# Side-chain changes in a minibinder against a bacterial protein tyrosine phosphatase

Target sequence: MTKVLFVCMGNICRSPMAEGMFRKAIRDAGLDRHVEADSAGTHAYHVGSPPDPRAQQAISRRGADISQLRGRKVADEDFEHFDYILAMDGDNYSKLIQRAPAHHHGKIRRLLSFSRKYPNLDVVDPYYGGARGFEENLDMIEDAVQGLIRDISGDNQVKMRSGR

Starting binder sequence: GMSREELREWYRRQRLPYFDEEMDKLIAYLRAKERGEDASAAFREAEDFIYDFDEELELLREMVREGRSKEEIKEAFYRSVDKRPPRI

The two are predicted to dock like this:
């Protein structure tokens, strides 16, 4: 069982969208019995909240439903439990590194490091970006999720690329 | 879709029950510290807010020292958080 955690700041927009897109993609690939997914936030600002209504609308147009997800903060147990801990942006990454024990730092990567199209970008906070910001984030997430699945899917693939 | 104002109000409504509950814990911690009591258990209960709202913490500690009511302290906290740019 491969266990994947998606992490953003508040866990009500970017990381729920990444979780939703990933769950859909692993079902479509026939991998859903072999992969577990979750999401969490680096801060407690939105604990208990459903996802942002704009995020829910945008991802529903891509065939996923995140309406039942609720925000939570990353817990110390997450660093032991998950095989992949995937940050949406550089600030998320830095917060995870600061909190995680050093022997777990290798699990912590930027999500877009798995993207062929957008490897040097971040999934940025879309609050001020309007509907276009959510759609652009989903495009990047979708590509990265496919790259992540390719990394996971064969028993002969390395879960992390040499050097990123 | 929602206007910018409607969206900010939606966020306030979602976070208010959680913030209200967590502020009770934070105020209990700050009061224990001010009285010189063992605050170890109260710190663990309030830990997320202590770390995530450190900018507000000095204001809140001062209000506790002044003997302000729980309601006054929560109101000041909510006003301070509302001045921040929204982040998600």
């Amino acid at each position: 069982m491969t266990k994947v955690l998606f992490v953003c700041m508040g866990n009500i927009c970017r990381s729920p969208m990444a979780e939703g897109m990933f769950r859909k993609a692993i079902r479509d690939a026939g991998l859903d019995r072999h992969v577990e997914a979750d999401s969490a936030g680096t801060h407690a600002y939105h604990v208990g909240s459903p996802p942002d209504p704009r995020a829910q609308q945008a991802i529903s147009r891509r065939g996923a439903d995140i309406s039942q997800l609720r925000g939570r903060k990353v817990a110390d147990e997450d660093f032991e439990h998950f095989d992949y801990i995937l940050a949406m942006d550089g600030d998320n990454y830095s917060k995870l590194i600061q909190r995680a024990p050093a022997h777990h730092h290798g699990k912590i990567r930027r999500l877009l490091s798995f993207s062929r199209k957008y490897p040097n970008l971040d999934v940025v906070d879309p609050y001020y970006g309007g509907a276009r910001g959510f759609e652009e984030n989903l495009d990047m997430i979708e590509d990265a999720v496919q790259g992540l699945i390719r990394d996971i899917s064969g028993d002969n693939q390395v879960k992390m690329r040499s050097g990123r | 879709g929602m206007s910018r104002e409607e969206l900010r109000e939606w966020y306030r409504r979602q976070r208010l029950p959680y913030f209200d509950e967590e502020m009770d814990k934070l105020i209990a911690y700050l009061r224990a510290k001010e009285r010189g009591e063992d605050a170890s258990a109260a710190f663990r209960e309030a830990e997320d807010f202590i770390y995530d709202f450190d900018e507000e913490l000095e204001l809140l500690r001062e209000m506790v020292r002044e003997g302000r009511s729980k309601e006054e302290i929560k109101e000041a906290f909510y006003r301070s958080v509302d001045k921040r740019p929204p982040r998600i």

The target is a bacterial protein tyrosine phosphatase, an enzyme that removes phosphate from tyrosine residues. The site comprises its loops around Met9 to Cys13, Thr42 to Asp52 and Asp125 to Tyr128, together with Pro53, Arg54 and Lys73. The 88-residue binder meets this surface mainly through two helices and its C-terminal tail.

All structures and effects described here are computed, and none has been confirmed by experiment. Each design is made from, and compared with, the current lead, which is initially the starting binder.

## 1. L16K

With L16K, predicted binding comes out stronger than for the starting binder. Position 16 lies in the binder's first helix, and neither leucine nor lysine makes a lasting contact with the target, so the contacts do not explain the gain. Lysine may simply suit a position away from the interface. This design becomes the current lead.

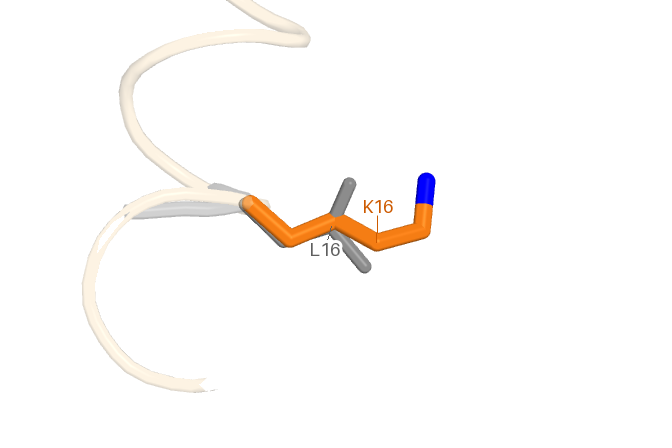
The L16K change, with the old side chain in gray and the new in orange; target residues, blue in these close-ups, are too distant to appear here. The close-ups each come from a single predicted structure, whose polar contacts are dashed; the text counts only contacts that most of the models share.

## 2. Y11F

Y11F is predicted to destabilize the complex. In the first helix, the binder's Tyr11 rests against target Ile12, His46 and Tyr127 and hydrogen-bonds to target Asp52. Phenylalanine retains Ile12 and Tyr127 but loses His46 and, lacking a hydroxyl, the hydrogen bond. A ring alone appears insufficient in this partly polar pocket, and Tyr11 stays.

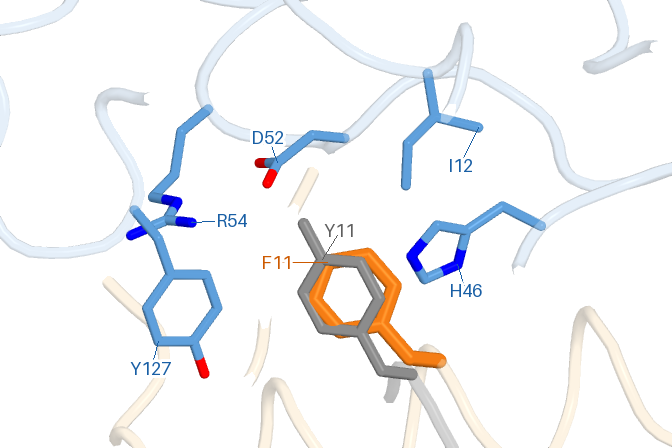
Y11F among target Ile12, His46, Asp52, Arg54 and Tyr127.

## 3. M2Y/Y11H

The M2Y/Y11H variant is expected to bind far less strongly than the current lead. Near the binder's N-terminus, Tyr2 touches target Pro53 as methionine does. His11 keeps a hydrogen bond to target Asp52, but its smaller ring no longer packs against Ile12, His46 or Tyr127. That lost packing is a likely cause, although the two changes cannot be separated. Neither is kept.

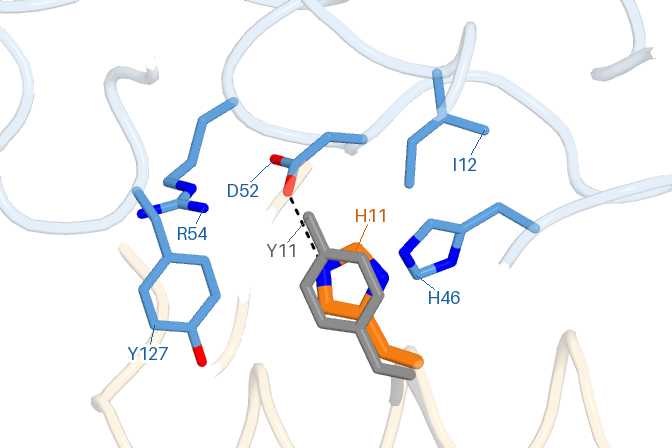
Y11H with target Ile12, His46, Asp52, Arg54 and Tyr127.

## 4. I88M

After I88M, the modelled interface is much less stable. Ile88, the binder's last residue, lies against target Ile12, Cys13, Pro126 and Tyr127, with backbone hydrogen bonds to Gly10 and Asp125. Methionine preserves those bonds and most of the packing, exchanging Pro126 for His46. So modest a shift does not readily explain the large loss, though a compact, branched side chain may fit better than a long, flexible one. Ile88 is retained.

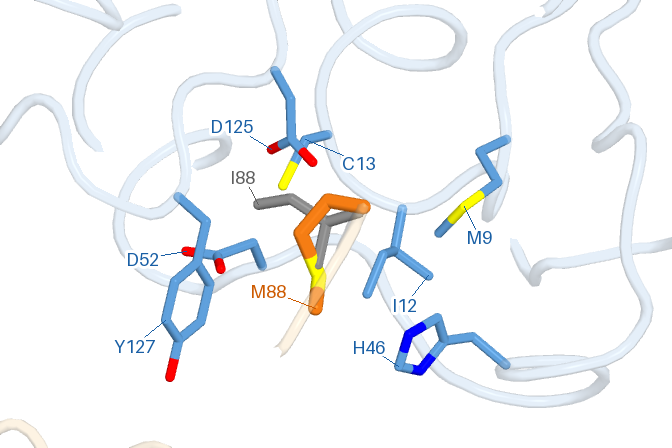
I88M beside target Met9, Ile12, Cys13, His46, Asp125 and Tyr127.

## 5. Y11D/F53N

Applied to the current lead, Y11D/F53N strongly disfavors binding in the prediction. The binder's Tyr11 ordinarily fills the pocket by target Ile12, while Phe53, just past the second helix, leans on target Tyr45. The variant cannot be placed reliably on the target, so its contacts are unknown. Removing both rings and bringing a negative charge near target Asp52 could each contribute. The design is set aside.

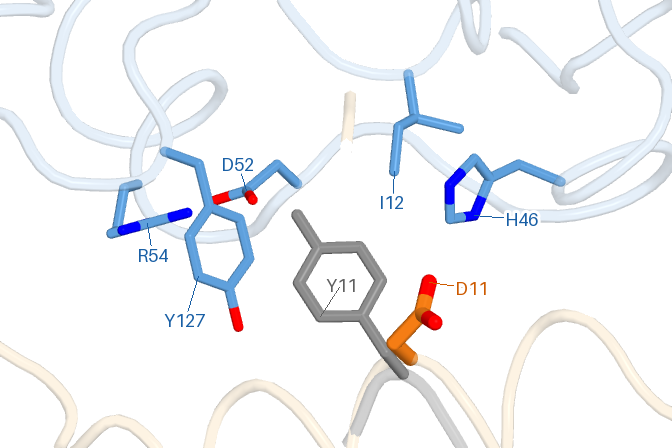
Y11D with target Ile12, His46, Asp52, Arg54 and Tyr127.

## 6. D48F

With D48F, the binder is predicted to hold the target far less avidly. Asp48, in the binder's second helix, forms a salt bridge with target Lys73. Phenylalanine gives this up, instead packing against Lys73 and Arg99 and making a backbone hydrogen bond to Lys73. A bulky, rigid ring may be poorly accommodated at this charged patch. Asp48 stays.

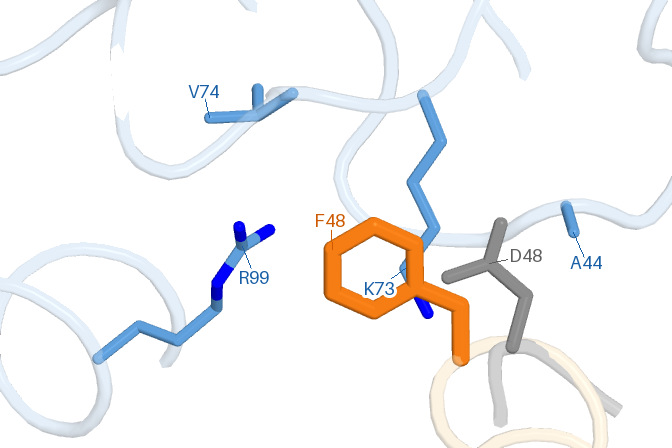
D48F near target Ala44, Lys73, Val74 and Arg99.

## 7. Y18F

Computed binding comes out weaker with Y18F than for the current lead. Both residues, in the binder's first helix, sit against target Ala44 and Val47, so the contacts offer no explanation. The only chemical difference is the hydroxyl, which suggests that a polar tip is useful here. Tyr18 is retained.

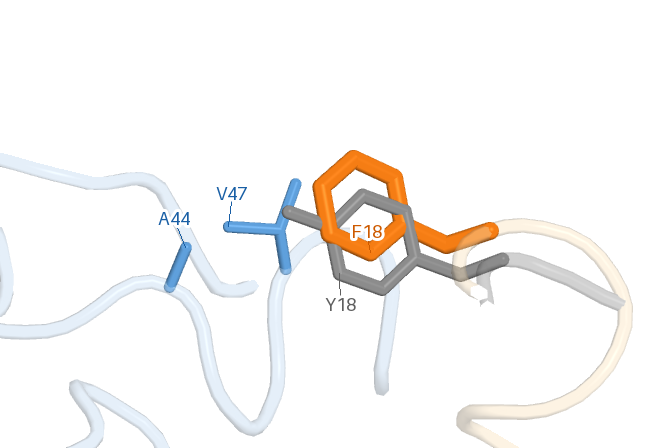
Y18F against target Ala44 and Val47.

## 8. R4E

R4E is predicted to stabilize the complex. At the start of the binder's first helix, Arg4 only grazes target Tyr128, whereas Glu4 packs against target Tyr127 and hydrogen-bonds to it. A carboxylate is a good acceptor for a tyrosine hydroxyl, which may account for the gain. Elsewhere, binder Asp48 picks up target Ala44 and binder Pro85 picks up Tyr128, while binder Arg84 loses its hydrogen bond to Tyr45. This design becomes the current lead.

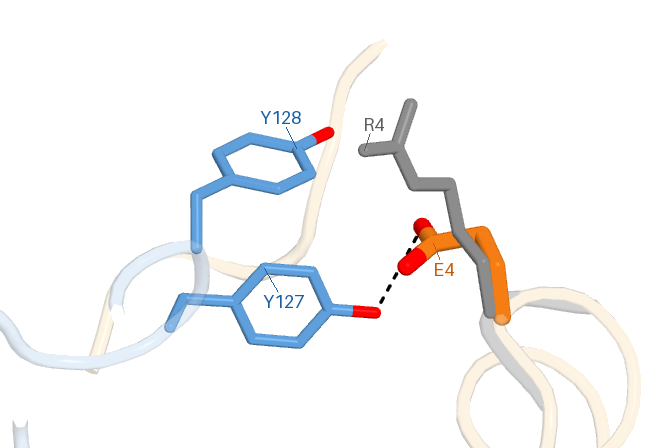
R4E beside target Tyr127 and Tyr128.

## 9. Y18D

The Y18D variant is expected to bind much less strongly than the current lead. In that lead, the binder's Tyr18 packs on target Ala44 and Val47 and also hydrogen-bonds to the Ala44 backbone. The short, charged aspartate holds none of these contacts, and binder Asp52 loses its backbone hydrogen bond to target Tyr45. New packing elsewhere, including binder Trp10 on target Pro51, evidently does not compensate. Position 18 seems to need both ring and hydroxyl, and the change is dropped.

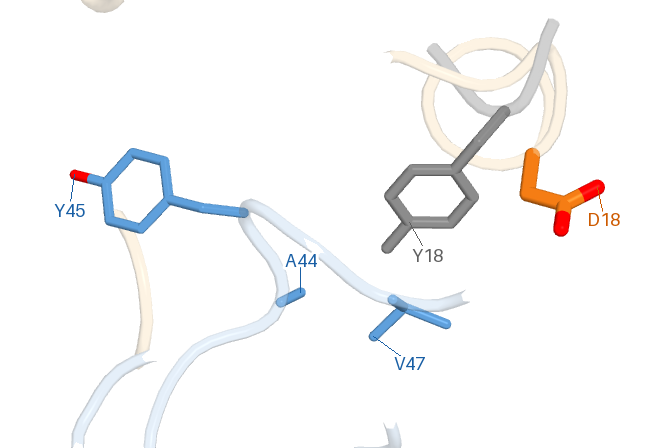
Y18D with target Ala44, Tyr45 and Val47.

## 10. W10Q

The modelled interface is far less stable after W10Q. From the binder's first helix, Trp10 covers target Pro50, Asp52 and Pro53, whereas glutamine merely brushes Pro53. Prolines stack well against aromatic rings, and a small amide probably cannot replace that broad face. Binder Met2 also leaves Pro53, and the hydrogen bonds from binder Glu4 and Tyr18 disappear, suggesting that Trp10 helps seat the helix. It is retained.

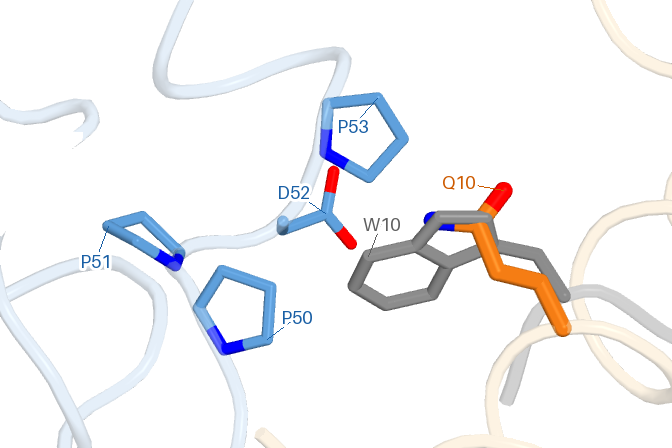
W10Q over target Pro50, Pro51, Asp52 and Pro53.

## 11. Q14E/D48G

Q14E/D48G is computed to disfavor binding heavily. Glu14, in the binder's first helix, touches target Pro50 as glutamine does. Gly48 surrenders the packing on target Ala44 and the salt bridge to Lys73, leaving a backbone hydrogen bond to that lysine. Other contacts rearrange, with binder Tyr11 gaining a hydrogen bond to target Arg54 and binder Tyr18 losing its bond to Ala44. Glycine may loosen the second helix, but the new charge at position 14 could also be responsible. Neither change is kept.

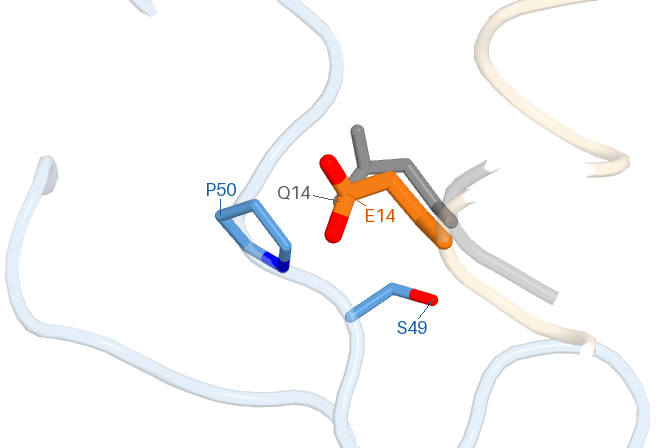
Q14E beside target Ser49 and Pro50.

## 12. F19Y/R87M

With F19Y/R87M, the binder is predicted to hold the target more avidly. In the binder's first helix, Phe19 makes only glancing contact with target Tyr45, whereas Tyr19 packs against it and hydrogen-bonds to its backbone. In the tail, Met87 reproduces arginine's packing on target Met9 and Tyr45 and its backbone hydrogen bond to His46, while binder Ile88 gains packing on Asp125. The added hydroxyl and an uncharged neighbor for Met9 are both plausible benefits, but neither is tested alone. Both changes enter the current lead.

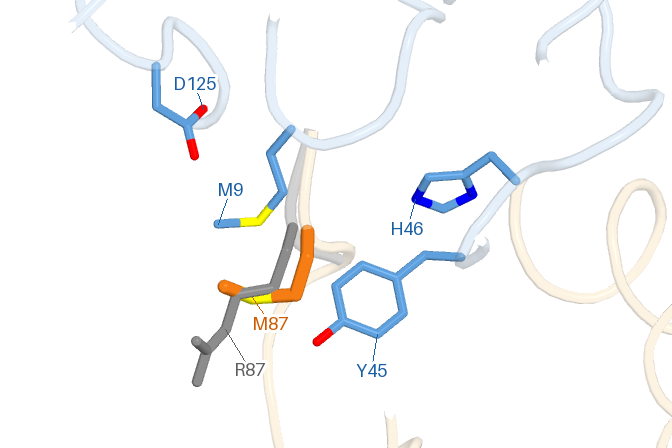
R87M among target Met9, Tyr45, His46 and Asp125.

## 13. Q14I/I88V

With Q14I/I88V, predicted binding is about equal to that of the current lead. The binder's Ile14 keeps target Pro50 and adds Ser49. Val88 retains the backbone hydrogen bond to target Gly10 and the packing on Ile12, Cys13 and Tyr127, but no longer reaches Asp125 or Pro126. Binder Tyr19 also loses its packing on Tyr45. The changes may each be tolerated or may offset one another, and the current lead stands.

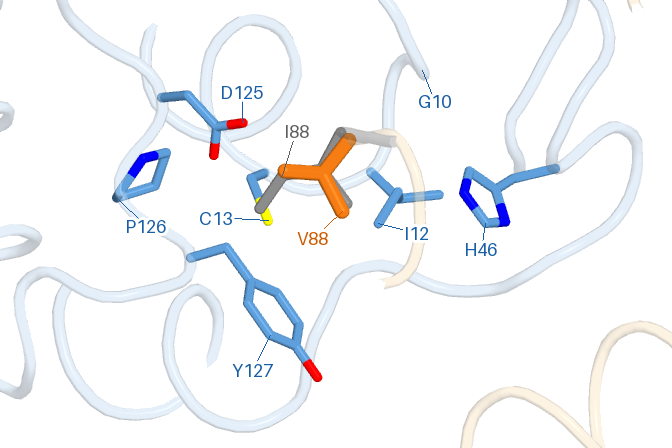
I88V with target Gly10, Ile12, Cys13, Asp125, Pro126 and Tyr127.

## 14. L7D/D52L

L7D/D52L is predicted to destabilize the complex severely. In the binder's first helix, Asp7 replaces leucine's packing on target Arg54 with a salt bridge, while binder Met2 and Glu4 lose hold of Pro53 and Tyr127. In the second helix, the binder's Asp52 ordinarily hydrogen-bonds with target Ala44 and Tyr45 and pairs with Lys73. Leu52 packs against His43, Ala44 and Tyr45 but forms none of those polar links. Their loss is a plausible cause, though Asp7 may share the responsibility. Both changes are discarded.

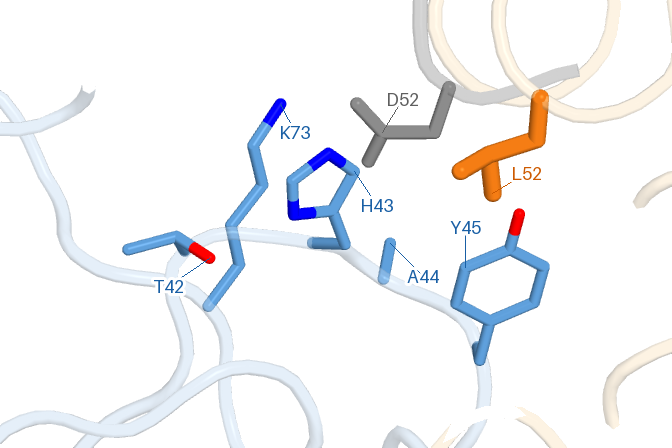
D52L beside target Thr42, His43, Ala44, Tyr45 and Lys73.

## 15. D48M

The D48M variant is expected to bind about as strongly as the current lead. The binder's Met48 loses the salt bridge but packs against target Ala44 and Lys73, while the tail sheds some contact with Asp125 and Tyr127. The salt bridge therefore appears replaceable, and the earlier loss with phenylalanine may owe more to shape than to charge. With no gain, Asp48 remains.

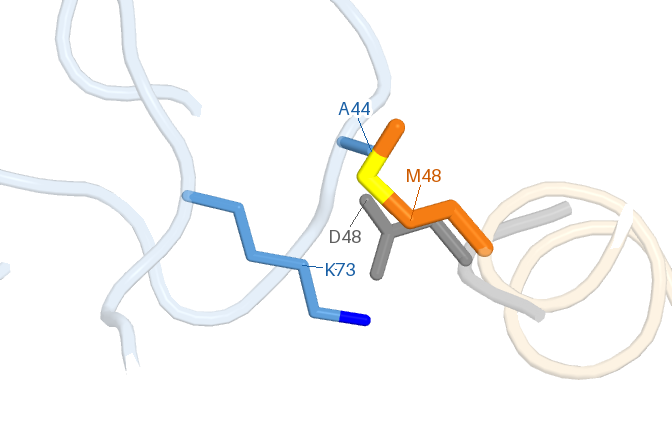
D48M next to target Ala44 and Lys73.

## 16. Y11Q

After Y11Q, the modelled interface is less stable. The binder's Gln11 only skims target Ile12 and Asp52, forfeiting tyrosine's hydrogen bond to Asp52 and its packing on His46 and Tyr127. Binder Tyr18 loses its hydrogen bond and binder Pro85 its packing, although binder Arg84 regains a bond to target Tyr45. As with the other replacements here, the pocket seems to call for a ring and a hydroxyl together. Tyr11 stays.

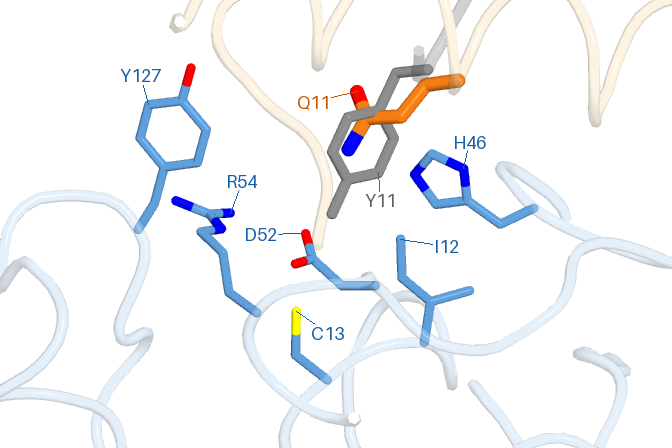
Y11Q among target Ile12, Cys13, His46, Asp52, Arg54 and Tyr127.

## What the target favors

The best design overall is design 12, which carries R4E/L16K/F19Y/R87M. It is predicted to bind far more strongly than the starting binder, and its interface is modelled with confidence.

Final binder sequence: GMSEEELREWYRRQRKPYYDEEMDKLIAYLRAKERGEDASAAFREAEDFIYDFDEELELLREMVREGRSKEEIKEAFYRSVDKRPPMI

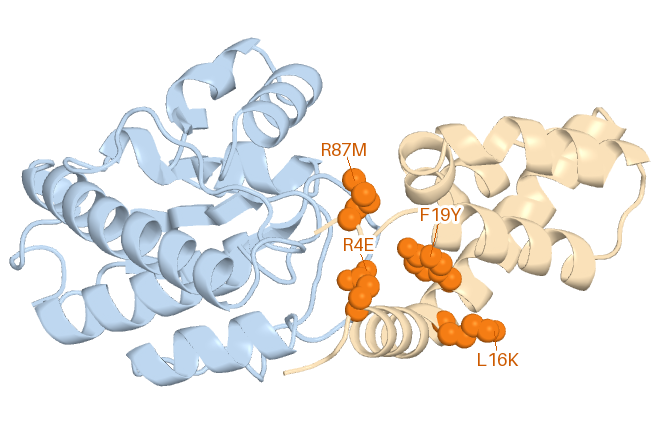
The final complex, with the target in pale blue, the binder in pale orange and the side chains that differ from the start as orange spheres.

The predictions favor an aromatic face on the binder's first helix. Trp10 covers target Pro50 and Pro53, Tyr11 joins packing near Ile12 to a hydrogen bond with target Asp52, and Tyr18 engages Ala44 and Val47. They also favor glutamate at binder position 4, facing target Tyr127, and lysine at position 16, for reasons the contacts leave open. Tyr19 and Met87, both against target Tyr45, are supported only as a pair.

In the second helix, the models favor keeping the binder's Asp52 to link target Ala44, Tyr45 and Lys73, although its replacement is tested only alongside L7D. Binder position 48 accepts aspartate or flexible methionine. At the end of the tail, a branched hydrophobic residue appears to suit the pocket by target Ile12 and Cys13, with isoleucine retained and valine tolerated alongside Q14I.

The predictions argue against shrinking the binder's aromatic residues at 10, 11 and 18, removing the hydroxyl at 11 or 18, and placing phenylalanine at 48 or methionine at 88.